Target: non-specific lipid-transfer protein from *Dioscorea cayennensis* subsp. *rotundata*.

Target sequence: MKTNIVTTKTTICTLLLLLLFSTSLHLSSAAATVTCNTITTEAAPCLGFITGKVPRPPAACCTGLKQIVKSGTTVTARRAICQCMKNAIKEFPGVKEKFLSQLPKACHVSVSFPISSHTNCNKVH

Starting binder, a 64-residue minibinder: SEEEAEEELRKILFMMRALQALEQSYLRERAASGGEMSEDDEYQLRYMRYLAPYIEEKLRRFLQ

This is the structural model for those sequences.
């Protein structure tokens, strides 16, 4: 895995920017294995808001959040969603807890747990 | 270690997938706007311009 990405040094950065766009056309073949990947893909349009780069969540953000909540039909699913969001929050630069806490209200979506890097997902009902 | 390298690669791929989703959302919004840039299009473009170099830097460090 690592060797295919590392075949060429610094020119890889520029090629990978272009290849990131191209390889994204094969997302379904590479990404079909993890629910967290699906949840992050649905929530990706929210990133501008939760990092404070934009003043309101775009429509695509709120649509994705609604689909994520809808997929939480069991306690196990809601806990998995909670953990995926918690992990994803830590991976993206500049996410602010202030904006995370505002997201459900800004999108008019009811969630059963706080969206936070600190939520105890094992206590999610 | 090999486990640490594998985990770092997973994180980078995770962010790349998120950027792809942003790009697809941007394209759908542009189509819905009839080719004109909407407020939502501007917001998504602004964040994509922020996220892409961050991912590139993470990948560059990984390859060193």
């Amino acid at each position: 895995m690592k060797t295919n990405i590392v075949t060429t040094k610094t020119t890889i950065c520029t090629l990978l920017l272009l290849l990131l766009f191209s390889t994204s056309l094969h997302l379904s073949s590479a990404a079909a294995t993890v629910t967290c990947n699906t949840i992050t893909t649905e929530a990706a349009p929210c990133l501008g808001f939760i990092t404070g780069k934009v003043p309101r969540p775009p429509a695509a953000c709120c649509t994705g959040l609604k689909q994520i909540v809808k997929s939480g039909t069991t306690v196990t699913a809601r806990r998995a969603i909670c953990q995926c969001m918690k992990n994803a929050i830590k991976e993206f630069p500049g996410v602010k807890e202030k904006f995370l806490s505002q997201l459900p209200k800004a999108c008019h979506v009811s969630v059963s747990f706080p969206i936070s890097s600190h939520t105890n997902c094992n206590k999610v009902h | 270690s090999e486990e640490e390298a594998e985990e770092e690669l997973r994180k980078i791929l995770f962010m790349m997938r998120a950027l792809q989703a942003l790009e697809q959302s941007y394209l759908r919004e542009r189509a819905a706007s009839g080719g004109e840039m909407s407020e939502d299009d501007e917001y998504q473009l602004r964040y994509m311009r922020y996220l892409a170099p961050y991912i590139e830097e993470k990948l560059r460090r990984f390859l060193q």

Structures and outcomes here are all computed by a structural model, not measured; they are likely, but nobody has verified them.

## Trial 1: S25A, Y54E

As long as S25A and Y54E are included, the binder is predicted to outbind the working design, here the starting one, by a large margin. S25, on the binder's helix 1, lightly touches the target's P45 and A60; A25 keeps only the light touch on P45. Y54, on helix 2, lies against the target's P93, while E54 has no lasting contact. The binder also settles differently: F14 gains the target's E91 and M15 gains P93, but K11 loses its salt bridge to E91 and R17 its contact with N37. These mixed exchanges don't explain so large a gain, and the two changes can't be separated. Both are carried forward.

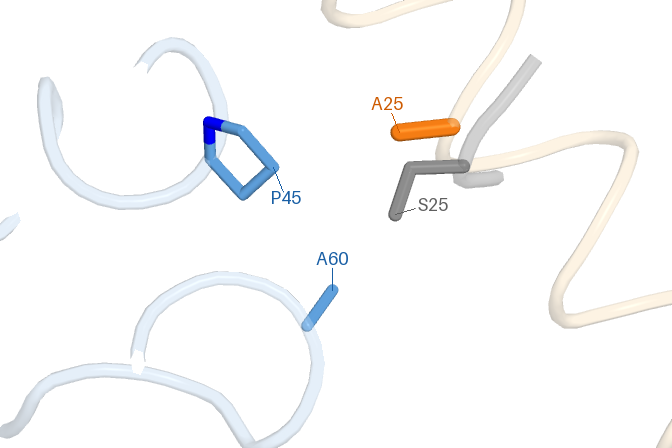
Close-up of S25A near the target's P45 and A60, with the old side chain gray, the new one orange and the target's residues blue. Here and below, any dashes link polar atoms that lie close in one sampled model; only those that persist from model to model count as bonds in the text.

## Trial 2: Q44M, Y47E, E56Y

The combination of Q44M, Y47E and E56Y is predicted to be strongly unfavorable for binding. All three positions are on the binder's helix 2. In the working design Q44 rests on the target's P45 and P58, Y47 covers L47, G48 and K53, and E56 has no steady partner. With the changes, the model no longer finds a placement it can trust, so no new contacts can be read. One likely contributor is E47, whose charge suits the nonpolar L47 poorly, though the trial can't single it out. The working design stays as it was.

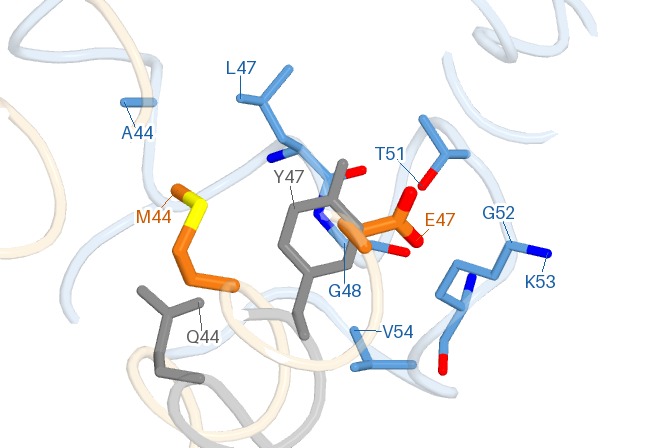
Close-up of Y47E and Q44M, with the variant laid onto the earlier design's pose, near the target's L47, G48, K53 and V54.

## Trial 3: K58R

The binder with K58R is predicted to outbind the working design, by a plain margin. Residue 58 is on the binder's helix 2. K58 has no steady contact with the target; R58 lies against the target's P93, and the whole binder shifts slightly in its seat. Both side chains are positively charged, so charge alone is unlikely to be the difference. The larger, flatter end of arginine probably offers P93 more surface. As the only change made, K58R earns the credit, and R58 joins the working design.

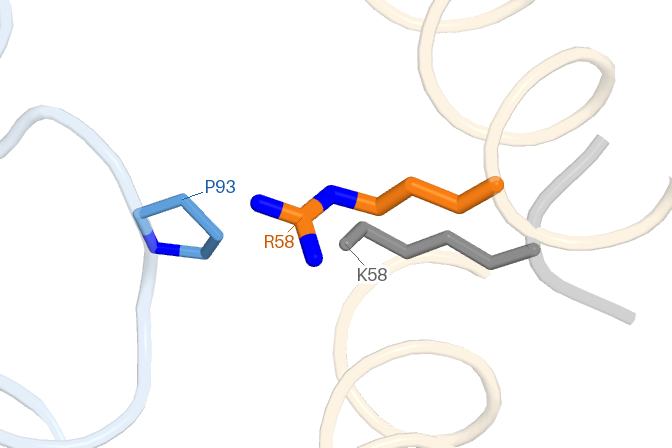
Close-up of K58R beside the target's P93.

## Trial 4: F14N, Y47D, F62Y

Once F14N, Y47D and F62Y are adopted, the binder is predicted to bind the target far more loosely. F14, on the binder's helix 1, packs among the target's T40, A88, E91 and F92. Y47, on helix 2, covers L47, G48 and K53. F62, near the end of helix 2, hydrogen-bonds to the target's K9 through its own backbone. None of these contacts can be followed into the variant, because its modelled placement is unreliable. Putting polar N14 and charged D47 where aromatic rings met nonpolar surface probably hurts, but the shares of the three changes remain unknown. None is kept.

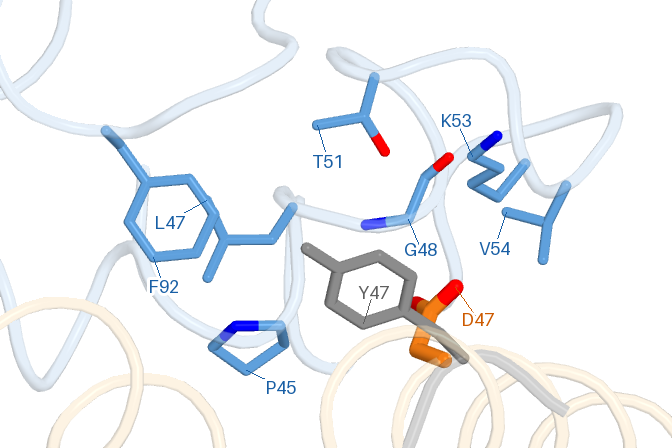
Close-up of Y47D, with the variant laid onto the earlier design's pose, near the target's L47, G48, K53 and V54.

## Trial 5: L9W, L63N, Q64K

Relative to the working design, L9W, L63N and Q64K together are predicted to weaken the association with the target, by a plain margin. These positions sit at the edge of the interface. L9, on the binder's helix 1, grazes the target's I12; L63, at the end of helix 2, grazes K9 and C13; Q64, in the tail, grazes K9. After the changes, W9, N63 and K64 hold no steady contact at all. K64 brings a positive charge near the target's positive K9, which may add repulsion. The three effects can't be told apart, and the working design is unchanged.

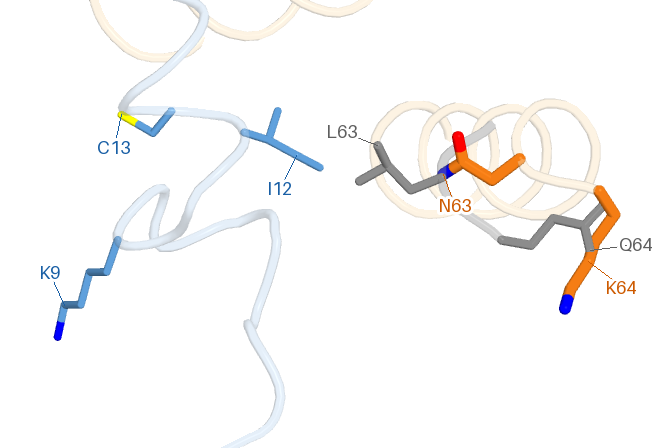
Close-up of L63N and Q64K near the target's K9, I12 and C13.

## Trial 6: M15F, R46A, Q64E

The variant carrying M15F, R46A and Q64E is predicted to be a much weaker binder than the working design. M15, on the binder's helix 1, packs against the target's F92 and P93. R46, on helix 2, makes only light contact with K53 and V54, and Q64, in the tail, does the same with K9. The model can't place the variant reliably, so the fate of these contacts is unknown. M15 has the most contact to lose, and a rigid ring may fit less easily there than flexible methionine, but this trial doesn't isolate it. All three changes are dropped.

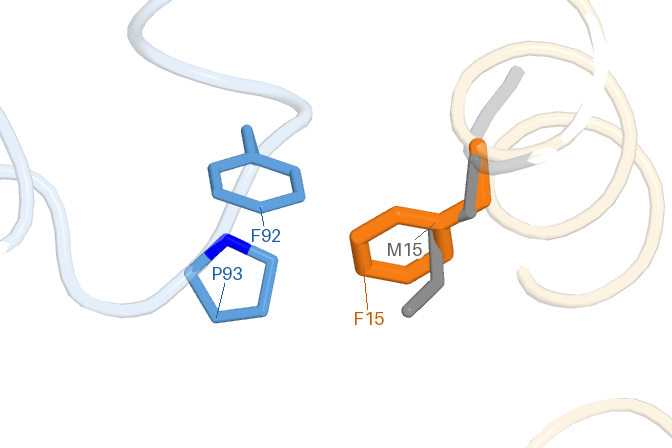
Close-up of M15F near the target's F92 and P93.

## Trial 7: K11R

As long as K11R is the only change, the binder is predicted to track the working design closely. Residue 11 is on the binder's helix 1. K11 lightly touches the target's E91, whereas R11 lies against P93. The positive charge is kept and one modest contact replaces another, which probably explains why so little changes. K11 stays in the working design.

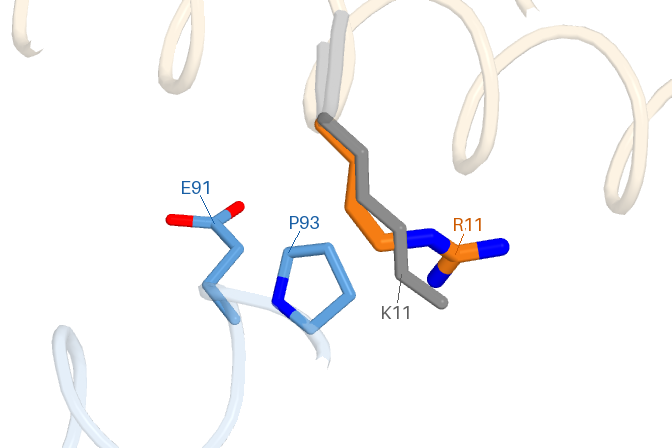
Close-up of K11R near the target's E91 and P93.

## Trial 8: K11R, A18L

Together, K11R and A18L are predicted to be favorable for binding, by a plain margin. Both positions are on the binder's helix 1. R11 again lies against the target's P93, and now its side chain also hydrogen-bonds to the backbone of E91. A18 touches only the target's F92, while L18 reaches T40, L47 and F92. K11R alone makes almost no difference, so the gain probably comes from A18L, or from the two acting together. The larger nonpolar side chain likely covers more of the target's nonpolar surface. Both changes enter the working design.

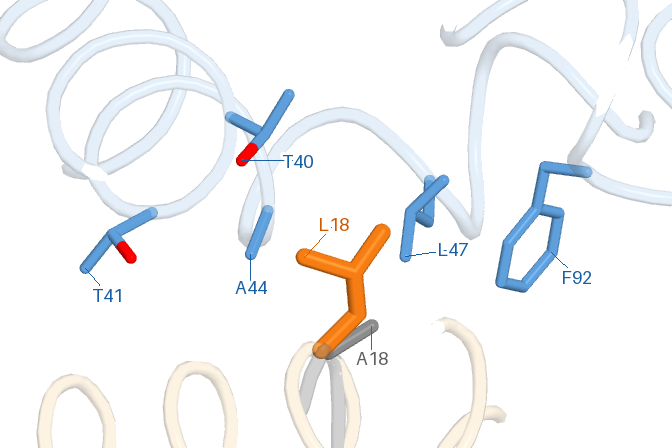
Close-up of A18L near the target's T40, A44, L47 and F92.

## Trial 9: F14L, Y43A, Y50E

The binder with F14L, Y43A and Y50E is predicted to outbind the working design, again plainly. On the binder's helix 1, F14 packs on the target's T40, A88, E91 and F92; L14 keeps E91 and F92. On helix 2, Y43 covers V54, P55 and R56, while A43 keeps only V54, and the contact of residue 50 with K53 fades to a light touch. Elsewhere, L18 adds A44, and E29 packs on A60 and hydrogen-bonds to its backbone. In exchange, E39 loses its salt bridge to R56, and D40 loses P58 and a hydrogen bond to A59. Contacts shrink at all three changed positions, so they don't account for the gain. All three changes are carried forward together.

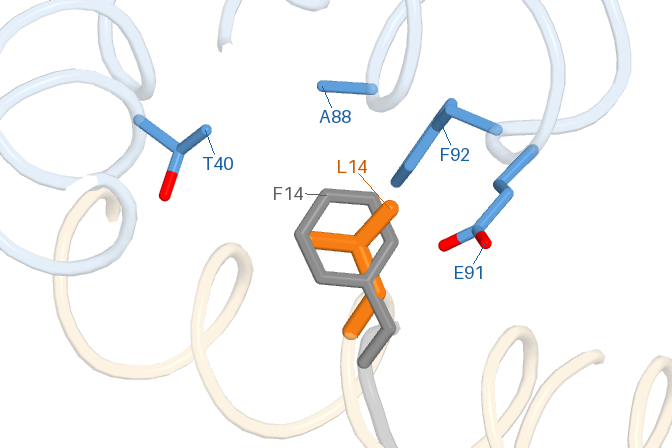
Close-up of F14L near the target's T40, A88, E91 and F92.

## Trial 10: L22F

Once L22F is adopted, the binder is predicted to bind the target far more loosely. Residue 22 is on the binder's helix 1, against the target's A44 and P45, and F22 still touches both. The differences appear around it: L14 no longer packs on F92, and Q44 trades its hydrogen bond to the backbone of P45 for contact with P58. The bulkier ring may push its neighbors out of place. With a single change, the loss belongs to L22F, and L22 stays.

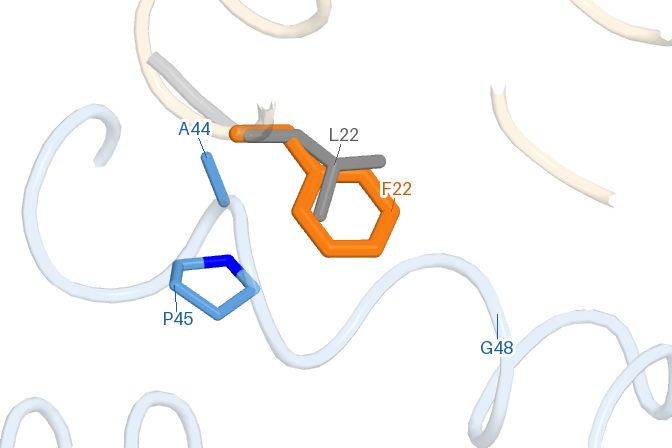
Close-up of L22F near the target's A44, P45 and G48.

## Trial 11: L22G

Relative to the working design, L22G is predicted to weaken the association with the target severely. L22 packs on the target's A44 and P45; G22 barely reaches A44. Other binder residues pick up contacts, with E29 meeting A59, D40 meeting R56 and D41 hydrogen-bonding to the backbone of A59, while E29 gives up its hydrogen bond to A60. These polar gains evidently don't compensate. Glycine has no side chain to cover the nonpolar patch, which is the likely cause. L22 remains in place.

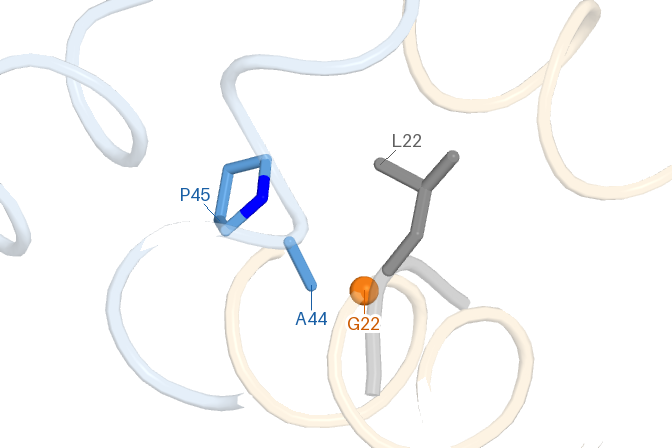
Close-up of L22G near the target's A44 and P45.

## Trial 12: M15F, E29Y

The variant with M15F and E29Y is predicted to be a far weaker binder than the working design. Both positions are on the binder's helix 1. M15 packs on the target's F92 and P93, and E29 rests on A60 while hydrogen-bonding to its backbone. The variant's placement can't be trusted, so neither new side chain has a readable contact. Y29 is much bulkier than E29 and lacks its charge, which may disturb the fit at A60. The trial doesn't divide the loss between the two, and both are set aside.

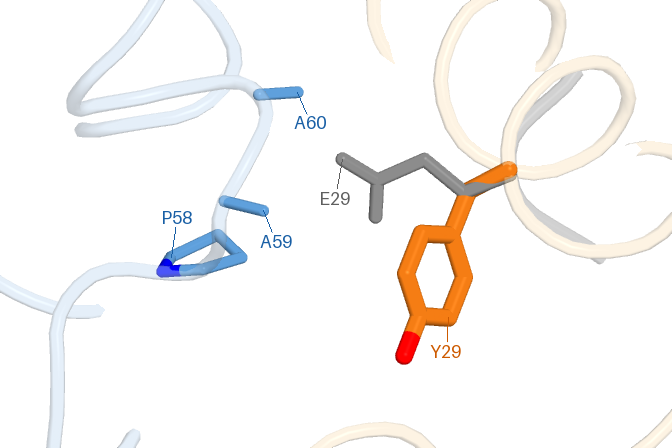
Close-up of E29Y, with the variant laid onto the earlier design's pose, near the target's P58, A59 and A60.

## Trial 13: R58Q

As long as R58Q is included, the binder is predicted to underperform the working design by a wide margin. On the binder's helix 2, R58 lies against the target's P93, and Q58 has no steady contact. The loss spreads to helix 1: R10 gives up its salt bridge to the target's E91, and R11 loses both its hydrogen bond to the backbone of E91 and its contact with P93. Glutamine is shorter and uncharged, so it probably can't fill arginine's role here. This is the only change, so the loss is its own. R58 stays.

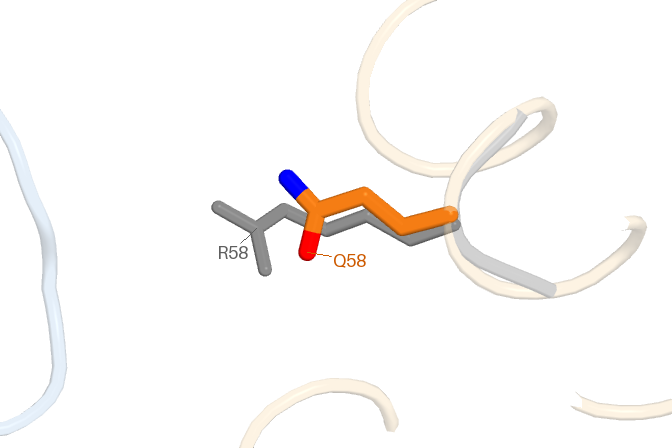
Close-up of R58Q, with the old binder laid onto the new pose; no target residue is close enough to be drawn.

## Trial 14: Q44L, L51M

The pair Q44L and L51M is predicted to be strongly unfavorable for binding. Both positions are on the binder's helix 2. Q44 hydrogen-bonds to the backbone of the target's P45; L44 instead packs on P45 and P58. L51 packs on F92, and M51 adds L47. The binder shifts, so E39 and D40 regain contacts with R56, P58 and A59, while E29 loses A60 entirely. The changed side chains touch more of the target, yet the prediction is much worse. Losing the hydrogen bond at residue 44 may matter, since leucine can't replace it. The working design is kept.

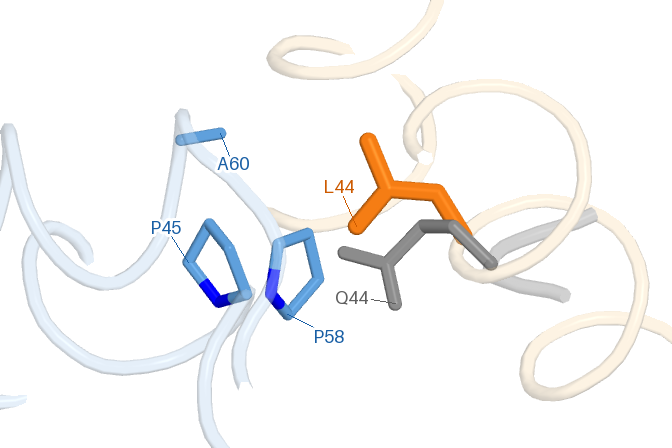
Close-up of Q44L, with the old binder laid onto the new pose, near the target's P45, P58 and A60.

## Trial 15: L51I

The binder with L51I is predicted to underperform the working design by a large margin. L51, on the binder's helix 2, packs on the target's F92, and so does I51. The one recorded loss is at a distance, where L22 no longer packs on A44. Isoleucine is as nonpolar as leucine but differently branched, so shape rather than polarity is the likelier issue. The contacts alone hardly explain the size of the drop. L51 is retained.

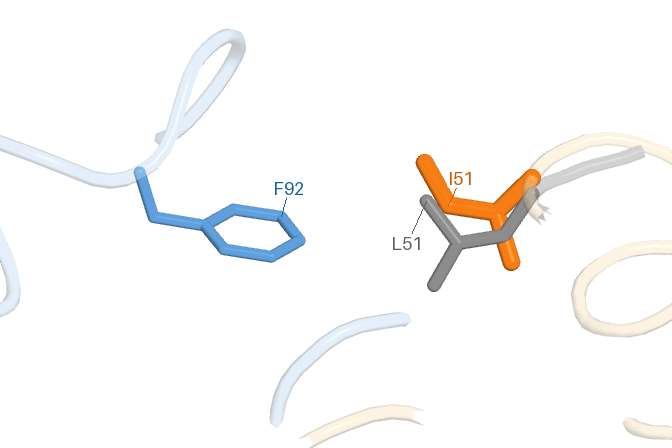
Close-up of L51I, with the old binder laid onto the new pose, near the target's F92.

## Trial 16: L14F, L18A, A43D

Once L14F, L18A and A43D are adopted, the binder is predicted to bind the target more loosely, by a plain margin. On the binder's helix 1, F14 adds the target's T40 and A88 to E91 and F92, while A18 keeps F92 but loses T40, A44 and L47. On helix 2, D43 still touches V54, as A43 does. The binder shifts, Q44 gains P58, and E29 loses its hydrogen bond to A60. The nonpolar cover given up by the smaller A18 is a plausible cause, though three changes arrive together. The working design stands.

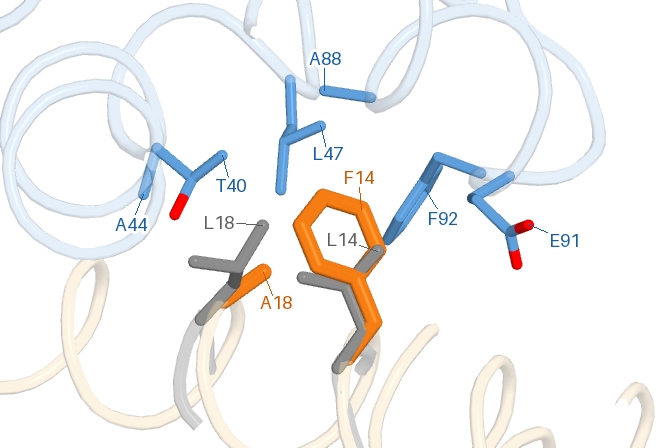
Close-up of L14F and L18A, with the old binder laid onto the new pose, near the target's T40, A44, L47 and F92.

## Trial 17: R17K, A25G

Relative to the working design, R17K and A25G together are predicted to weaken the association with the target greatly. Both positions are on the binder's helix 1. R17 packs on the target's N37 and hydrogen-bonds to N37 and T40; A25 lightly touches P45 and A60. The model finds no dependable placement for the variant. Lysine keeps the charge but has fewer groups for hydrogen bonding, and glycine tends to loosen a helix, so either change could contribute. Neither is adopted.

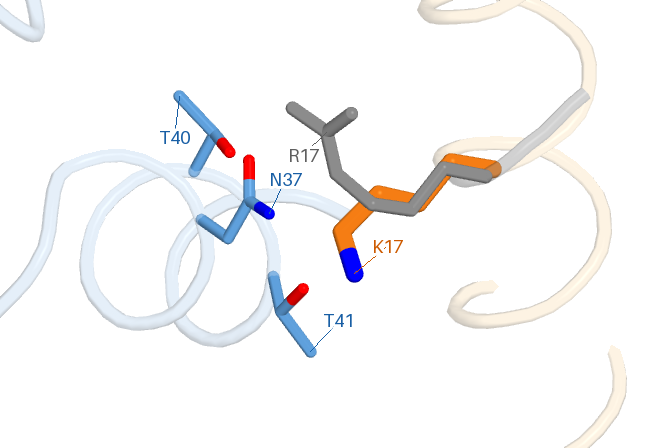
Close-up of R17K, with the variant laid onto the earlier design's pose, near the target's N37, T40 and T41.

## The overall best

The best design is the one formed in trial 9. It carries K11R, F14L, A18L, S25A, Y43A, Y50E, Y54E and K58R, and is predicted to bind far better than the starting binder.

Final sequence: SEEEAEEELRRILLMMRLLQALEQAYLRERAASGGEMSEDDEAQLRYMRELAPEIEERLRRFLQ

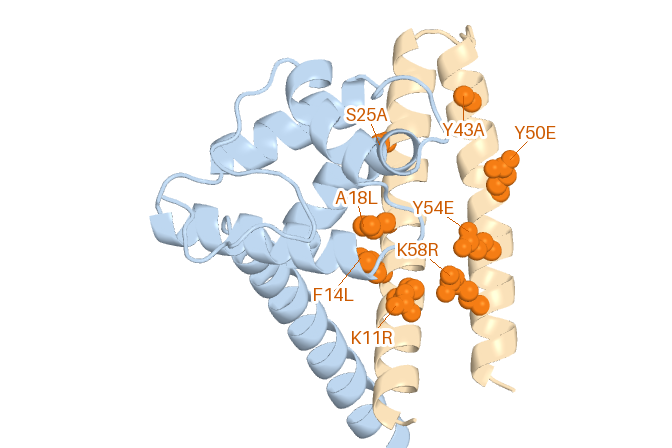
The whole final complex, with the target pale blue, the binder pale orange and the side chains that differ from the start shown as orange spheres.

## What this target wants from a binder

The predictions favor a nonpolar core on the binder with positive charge at its edge. L22, against the target's A44 and P45, is the clearest case: a larger ring and a bare glycine each fail alone, so leucine's size matters. L51, facing F92, is similarly strict, since even isoleucine is much worse. L18 is favored over alanine for its wider reach across T40, A44, L47 and F92, although no trial tests it entirely alone. At residue 14, both leucine and phenylalanine appear in well-ranked designs.

Near the target's E91 and P93, arginine is the favored side chain. R58 beats lysine and glutamine in single changes, while R11 alone is no better than lysine. R10 adds a salt bridge to E91.

Other positions are less certain because their changes came in groups. It seems prudent to keep M15 against F92 and P93, R17 at N37 and T40, E29 at A60, Q44 at P45, and Y47 over L47, G48 and K53. Every group that altered one of them did much worse.

What to avoid, then, is altering the size or shape of L22 or L51, removing the charge at residue 58 and, more tentatively, placing an acid at residue 47. Aromatic rings aren't needed everywhere: Y43, Y50 and Y54 all gave way to alanine or glutamate within groups that improved the prediction. Contact counting is also a poor guide here, because some variants touch as much of the target or more and still fare much worse.